Researcher: The binder covers an exposed strand on a Clostridiaceae phosphoesterase, along with the neighbouring leucines and an acidic loop.

The target sequence is: MKIGIISDTHGDLQGAKLALTKMGHIDLLIHLGDHYEDGIALKEHSDVNILMIRGNCDRGSVGEDELVLDLEGTRIFLVHGHQYEVKTGLNRLFYRALELGCKVALYGHTHIPVNIKKPELLILNPGSVTLPRGGSKASFGLIEIRDGEIRSEIAAL

The starting minibinder, 64 residues long, is: QEEEELEEKVRRFAEFVKLNLKNPDIALRKEVRIRGRRFRFIYRRGVLEVIAENGRILKRIFLR

Predicted structure:
């Protein structure tokens, strides 16, 4: 199963569409929030299954603030990250993901891509397709789960 | 009341699943806290289970 990850699109539907095009074939797109509505808009322009969570700037009645996915026996933690103070460190995110039995944690919020591969947990931030920070380029994430193995990368737009 | 708050959260999650999840091979899990008590929502293969902290299944809801 191949998963595309974007976050922090902040109303840039064209940037989000470009990222989706550059991903090539994927089975699932995950949008980690800011803005949740950008994920809804993308659904109108793609047949790809798109799953969204809420970011710190999102206020919607039907969205979720965090979720755990189970894909081929692998648990994946989805959160925007403001809940766990990810701008000041990843320890709270890390331990929350382990508490939930996850092998992958996906977060956003910082607009800075991260791809950390630890034995207990893969931590990935796709960065922002629109408003990269910290000298980074506009970016998205890719994860492939196959036969219990997890591969991850950050790609520039 | 706790029951009403739990039912509202269950209803919202069920609606989210119906609107957003098309792939039958994807399961979703959510942990919910209501007045200090933890509940788990587990959606798998068309069935939403509401599970108390002690592991007891409180409710099964067929969404598909």
């Amino acid at each position: 199963m191949k998963i595309g990850i974007i976050s922090d699109t902040h109303g840039d539907l064209q940037g989000a569409k470009l990222a989706l095009t550059k991903m090539g074939h994927i089975d699932l797109l995950i949008h980690l929030g800011d803005h949740y509505e950008d994920g809804i808009a993308l659904k109108e322009h793609s047949d790809v299954n798109i799953l969204m969570i809420r970011g710190n700037c999102d206020r919607g009645s039907v969205g979720e603030d965090e979720l755990v996915l189970d894909l081929e026996g692998t648990r994946i933690f989805l959160v925007h990250g403001h809940q766990y103070e990810v701008k000041t460190g990843l320890n709270r995110l890390f331990y929350r993901a382990l508490e939930l039995g996850c092998k992958v944690a996906l977060y956003g919020h910082t607009h800075i891509p991260v791809n950390i591969k630890k034995p207990e947990l893969l931590i990935l931030n796709p960065g922002s397709v629109t408003l990269p920070r910290g000298g980074s380029k506009a970016s998205f994430g890719l994860i492939e789960i196959r036969d219990g193995e997890i591969r991850s990368e950050i790609a520039a737009l | 009341q706790e029951e009403e708050e739990l039912e509202e959260k269950v209803r919202r999650f069920a609606e989210f699943v119906k609107l957003n999840l098309k792939n039958p091979d994807i399961a979703l899990r959510k942990e919910v806290r209501i007045r200090g008590r933890r509940f788990r929502f587990i959606y798998r293969r068309g069935v939403l289970e509401v599970i108390a902290e002690n592991g007891r299944i409180l409710k099964r809801i067929f969404l598909r």

How do they meet?

Modeller: Binder Ala27 and Arg29 form backbone hydrogen bonds with target Asp70 and Val68, pairing strand with strand. From the binder's first helix, Phe13 rests against target Glu64, and Phe16 against target Leu51, Gly63, Glu64 and Leu67. All structures and effects on binding here are a prediction model's judgements, not measurements. Each mutant is compared with the parent, the best design so far.

Researcher: What does Lys9Arg do?

Modeller: It is predicted to leave binding about the same, so Lys9 stays. Neither side chain at this helix position makes lasting contact with the target.

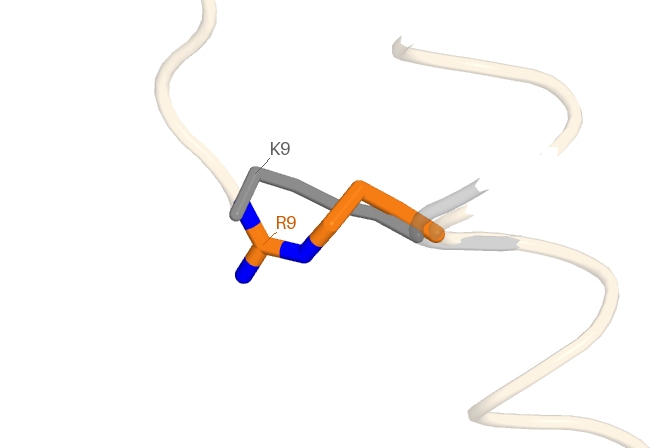
Lys9Arg, with the old side chain gray and the new one orange; target residues, blue in close-ups, are too distant to appear. Here and below, any dashes link polar atoms that lie close in one sampled model; a bond that most other predictions lack is treated as absent in the text.

Researcher: And Phe16Leu/Asp25His/Leu28Met?

Modeller: That is expected to hurt binding badly and is discarded. Binder Leu16 keeps target Leu51 and Leu67 but loses Gly63 and Glu64. Binder His25 only grazes the target, Met28 adds contact with target Leu51, and binder Arg29 loses its salt bridge to target Asp70. Removing the aromatic ring may matter, but its effect is not isolated.

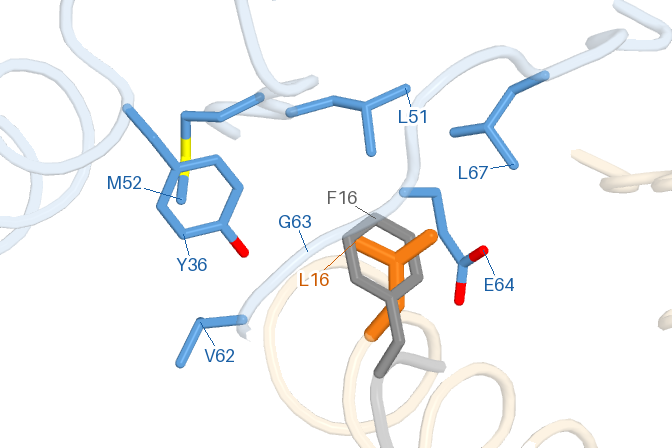
Phe16Leu beside target Leu51, Gly63, Glu64 and Leu67.

Researcher: What about Leu21Val/Asp25Arg?

Modeller: This pair is predicted to improve binding and becomes the parent. In the binder's loop, Asp25 merely brushes target Asp70, whereas Arg25 lies against target Met1 and forms a salt bridge with Glu72. Binder Val21 has no stable contact, so the charge reversal beside acidic residues is the likelier cause.

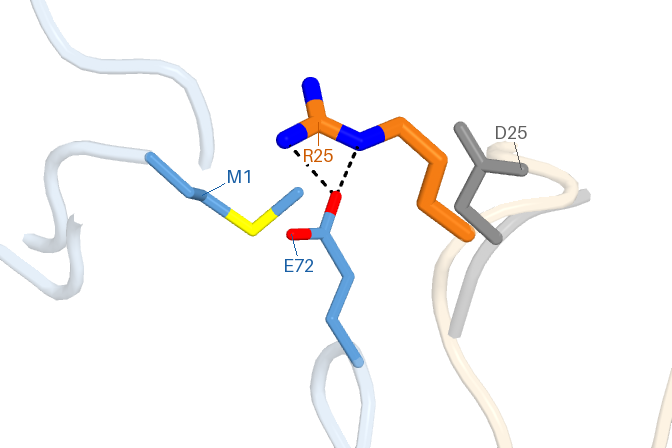
Asp25Arg with target Met1 and Glu72.

Researcher: How does Asn20Phe/Ile26Trp/Ala27Ile fare?

Modeller: It is predicted to impair binding severely, so the parent stands. In the parent, Asn20 hydrogen-bonds to target Lys43, Ile26 nestles against target Leu28, Leu69 and Leu71, and Ala27 pairs with the target strand. Bulkier residues may not fit, but the mutant cannot be placed reliably enough to tell.

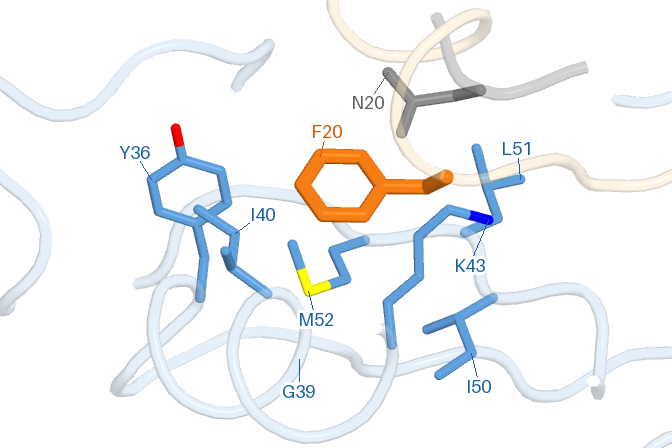
Asn20Phe near target Tyr36, Lys43 and Leu51.

Researcher: And Asn20Leu/Ala27Pro?

Modeller: This too is expected to hurt greatly and is dropped. No dependable bound arrangement emerges. Leucine's side chain cannot hydrogen-bond to target Lys43, and proline lacks the backbone NH used in strand pairing, here opposite target Asp70. Either could be responsible.

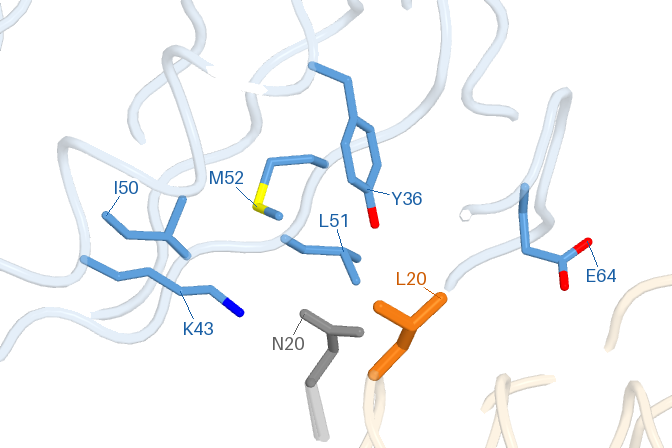
Asn20Leu overlaid on the parent's pose, near target Lys43 and Leu51.

Researcher: What happens with Arg29Lys?

Modeller: Lysine is predicted to impair binding, so arginine stays. The backbone bond and packing with target Val68 survive, but packing against target Arg75 disappears while the positive charges remain close. Lysine plausibly keeps the repulsion without the compensating contact.

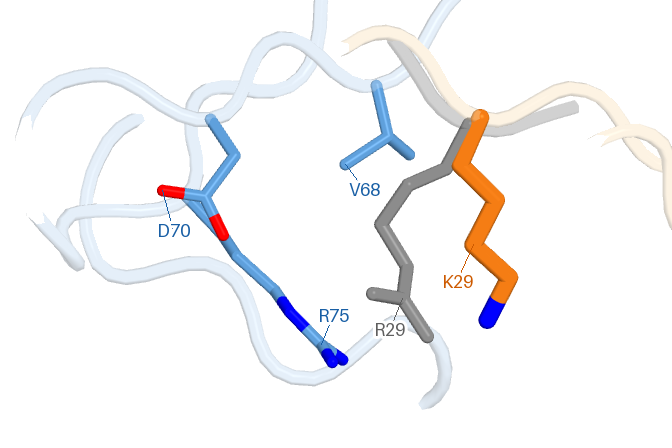
Arg29Lys with target Val68, Asp70 and Arg75.

Researcher: And Phe13Tyr?

Modeller: The added hydroxyl is expected to hurt, and Phe13 is kept. Both rings sit against target Glu64 and Leu67, so the contacts do not explain the difference.

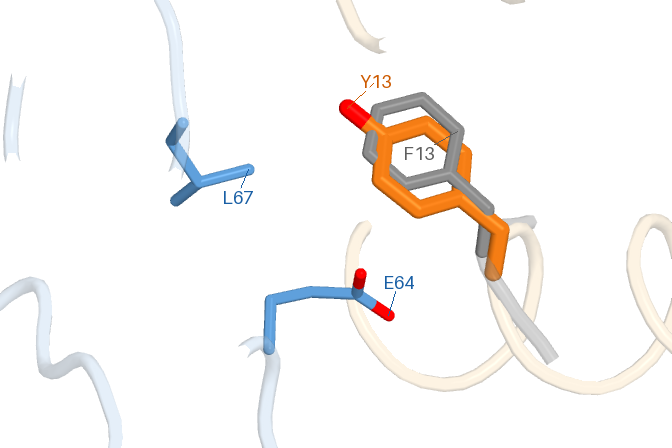
Phe13Tyr beside target Glu64 and Leu67.

Researcher: What about Lys22Arg/Ala27Met?

Modeller: Together they are predicted to impair binding, and neither is retained. Binder Lys22 only skims target Asn49, while Arg22 hydrogen-bonds to the backbone of target Asp47 and Val48. Binder Met27 keeps the backbone bond to target Asp70 and adds packing there. These extra contacts leave the result unexplained.

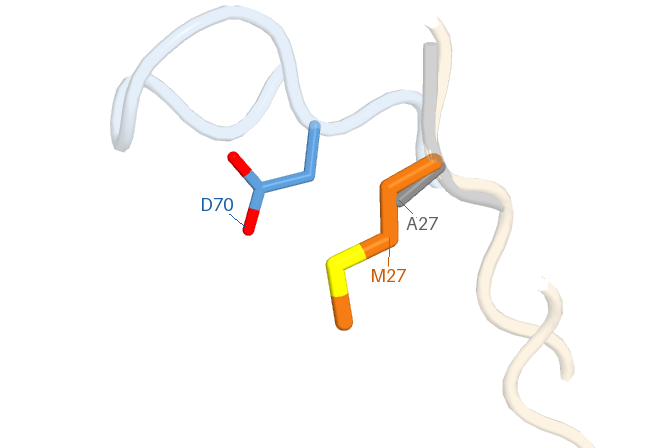
Ala27Met next to target Asp70.

Researcher: How about Phe16Ser/Arg25Tyr/Ala27Tyr?

Modeller: This mutant is expected to hurt binding sharply and is set aside. Its position on the target is uncertain. It removes the ring covering target Leu51 and Leu67 and the charge paired with target Glu72, while adding bulk beside target Asp70. Any of these could contribute.

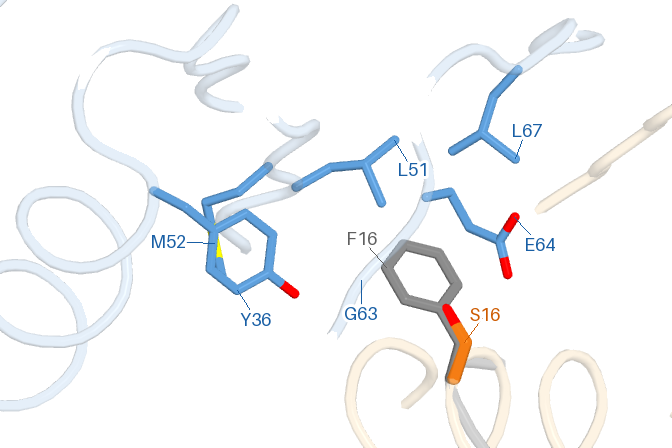
Phe16Ser overlaid on the parent's pose, with target Leu51, Glu64 and Leu67.

Researcher: And Phe13Asn/Arg25Val?

Modeller: They are predicted to impair binding greatly, leaving the parent in place. There is no trustworthy model of the complex, but asparagine probably cannot replace the ring against target Glu64 and Leu67, and valine cannot form a salt bridge with target Glu72.

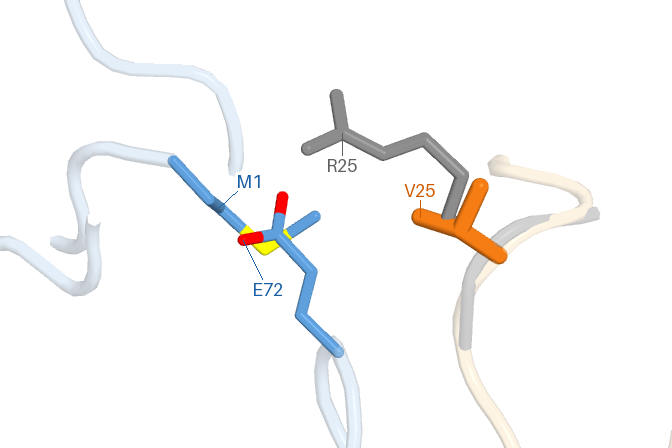
Arg25Val with target Met1 and Glu72.

Researcher: What does Glu15Asn/Lys30Arg do?

Modeller: It is expected to help, and both mutations carry forward. Binder Lys30 pairs with target Glu64, whereas Arg30 bridges to target Glu64 and Asp65 and hydrogen-bonds to the backbone of Glu66. Arginine's broad charged group may suit this acidic loop, although it is not tested alone. Binder position 15 has no steady contact either way, and Phe16 loses its packing with target Leu51 and Glu64.

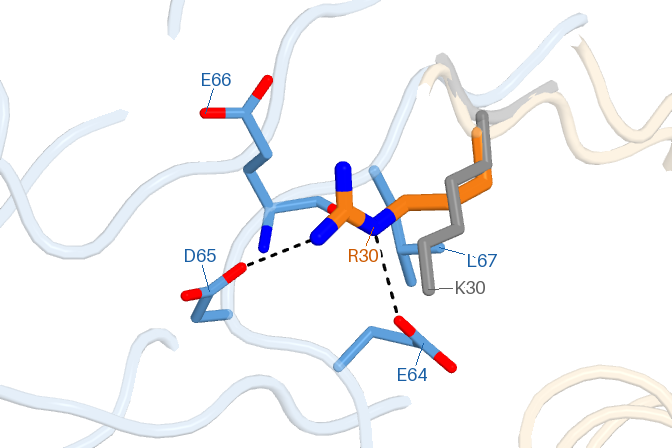
Lys30Arg beside target Glu64, Asp65, Glu66 and Leu67.

Researcher: And Phe16Tyr?

Modeller: Tyrosine here is predicted to improve binding and joins the parent. Phenylalanine touches target Gly63 and Leu67; tyrosine meets target Tyr36, Glu64 and Leu67 and hydrogen-bonds to the backbone of Met52. The hydroxyl probably anchors the ring. Backbone hydrogen bonds also appear from binder Phe13 to target Glu64, and from binder Asn20 and Lys22 to target Asn49.

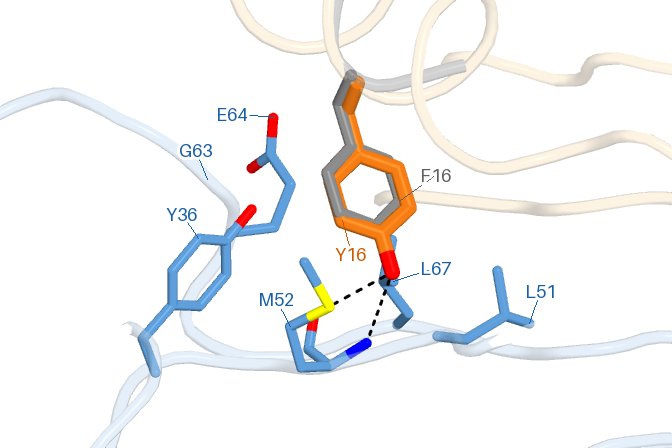
Phe16Tyr among target Tyr36, Met52, Glu64 and Leu67.

Researcher: What about Arg30Ser/Glu31Tyr?

Modeller: Little change in binding is expected, so the parent remains. Binder Ser30 gives up the salt bridges to target Glu64 and Asp65. Binder position 31 trades a salt bridge with target Arg96 for packing against target Val68 and Leu100. The hydrophobic gain may offset the lost charge pairs.

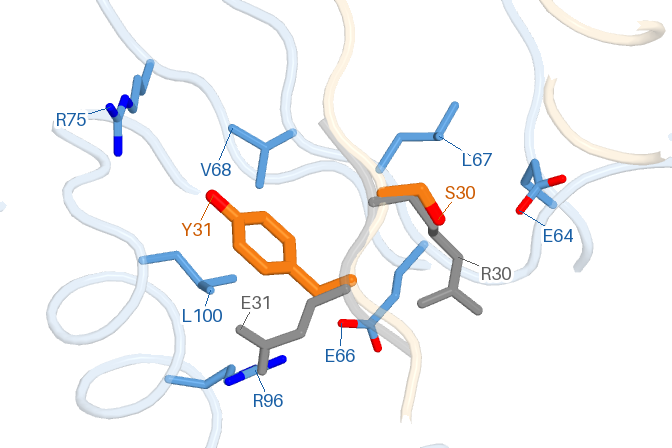
Arg30Ser/Glu31Tyr with target Glu64, Val68, Arg96 and Leu100.

Researcher: How does Glu8Arg/Asn23Ser/Arg29Glu fare?

Modeller: The combination is expected to help and becomes the parent. Binder Glu29 keeps the backbone bond to target Val68 and turns repulsion from target Arg75 into a salt bridge, although target Asp70 is now a nearby like charge. Binder positions 8 and 23 make little or no contact, so that reversal is a plausible cause. However, binder Arg12 and Arg30 also gain salt bridges, to target Glu64 and Glu66 respectively, while the backbone bonds to target Asn49 vanish.

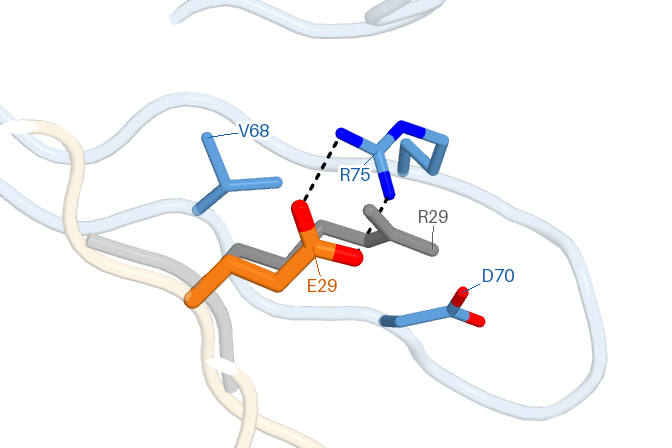
Arg29Glu with target Val68, Asp70 and Arg75.

Researcher: And Arg12Trp/Ile26Lys?

Modeller: That is predicted to impair binding severely and is not kept. The binder has no convincing placement. Tryptophan removes the charge paired with target Glu64, and lysine brings a charge where isoleucine lightly touches target leucines. Either might be costly.

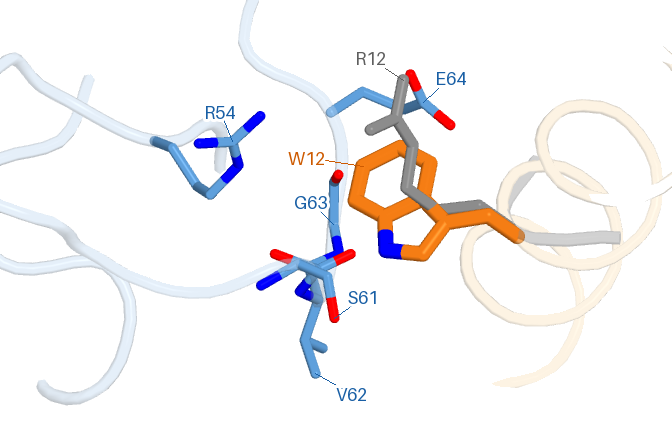
Arg12Trp overlaid on the parent's pose, near target Arg54, Gly63 and Glu64.

Researcher: What about Leu19Glu/Arg38Asn?

Modeller: Predicted binding is essentially unchanged, and the parent stays. Binder position 19 goes from grazing target Lys43 to a backbone hydrogen bond with it, while position 38, on the second strand, loses its salt bridge to target Glu99. Binder Arg12 also swaps its bridge to target Glu64 for a bond to the backbone of target Ser61. Gains and losses may cancel.

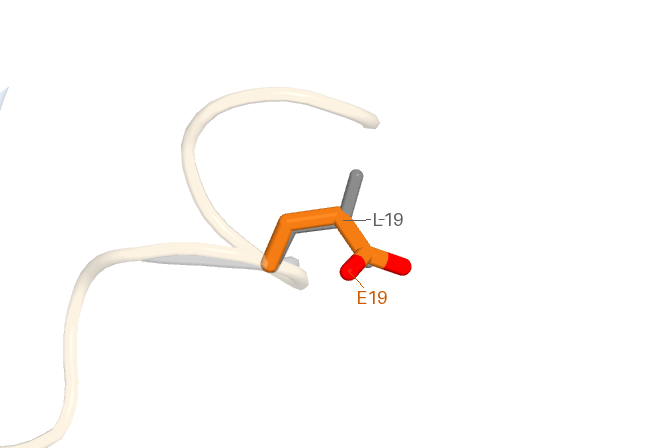
Leu19Glu, with no target residue near enough to draw.

Researcher: Which design is best overall?

Modeller: The one carrying Glu8Arg/Glu15Asn/Phe16Tyr/Leu21Val/Asn23Ser/Asp25Arg/Arg29Glu/Lys30Arg. It is predicted to bind far better than the starting design, with a confidently modelled interface.

Its sequence is: QEEEELERKVRRFANYVKLNVKSPRIALEREVRIRGRRFRFIYRRGVLEVIAENGRILKRIFLR

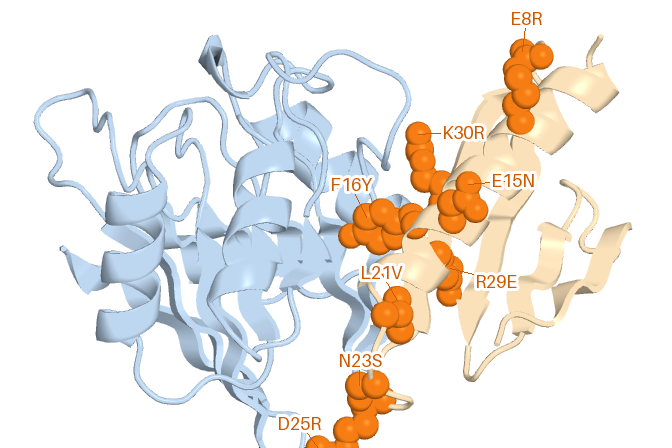
The final complex, target pale blue and binder pale orange, with side chains that differ from the start as orange spheres.

Researcher: What does this target want from a binder?

Modeller: The predictions favor a strand whose positions 27 and 29 pair with the backbone of target Asp70 and Val68, with binder Leu28 against target Leu69. On the helix they favor aromatic rings over target Leu67: phenylalanine at 13, and tyrosine at 16, which can reach the backbone of target Met52.

They also favor complementary charges, though that evidence comes mostly from combined mutations: arginines at binder positions 12 and 30 for the acidic loop, arginine at 25 for target Glu72, and glutamate at 29 for target Arg75. Serine at 30 is tolerated alongside tyrosine at 31.

They argue against tyrosine at 13 and lysine at 29. Less specifically, they disfavor combinations that remove either aromatic ring, replace binder Asn20 or Ile26, or put proline or a bulky side chain at 27.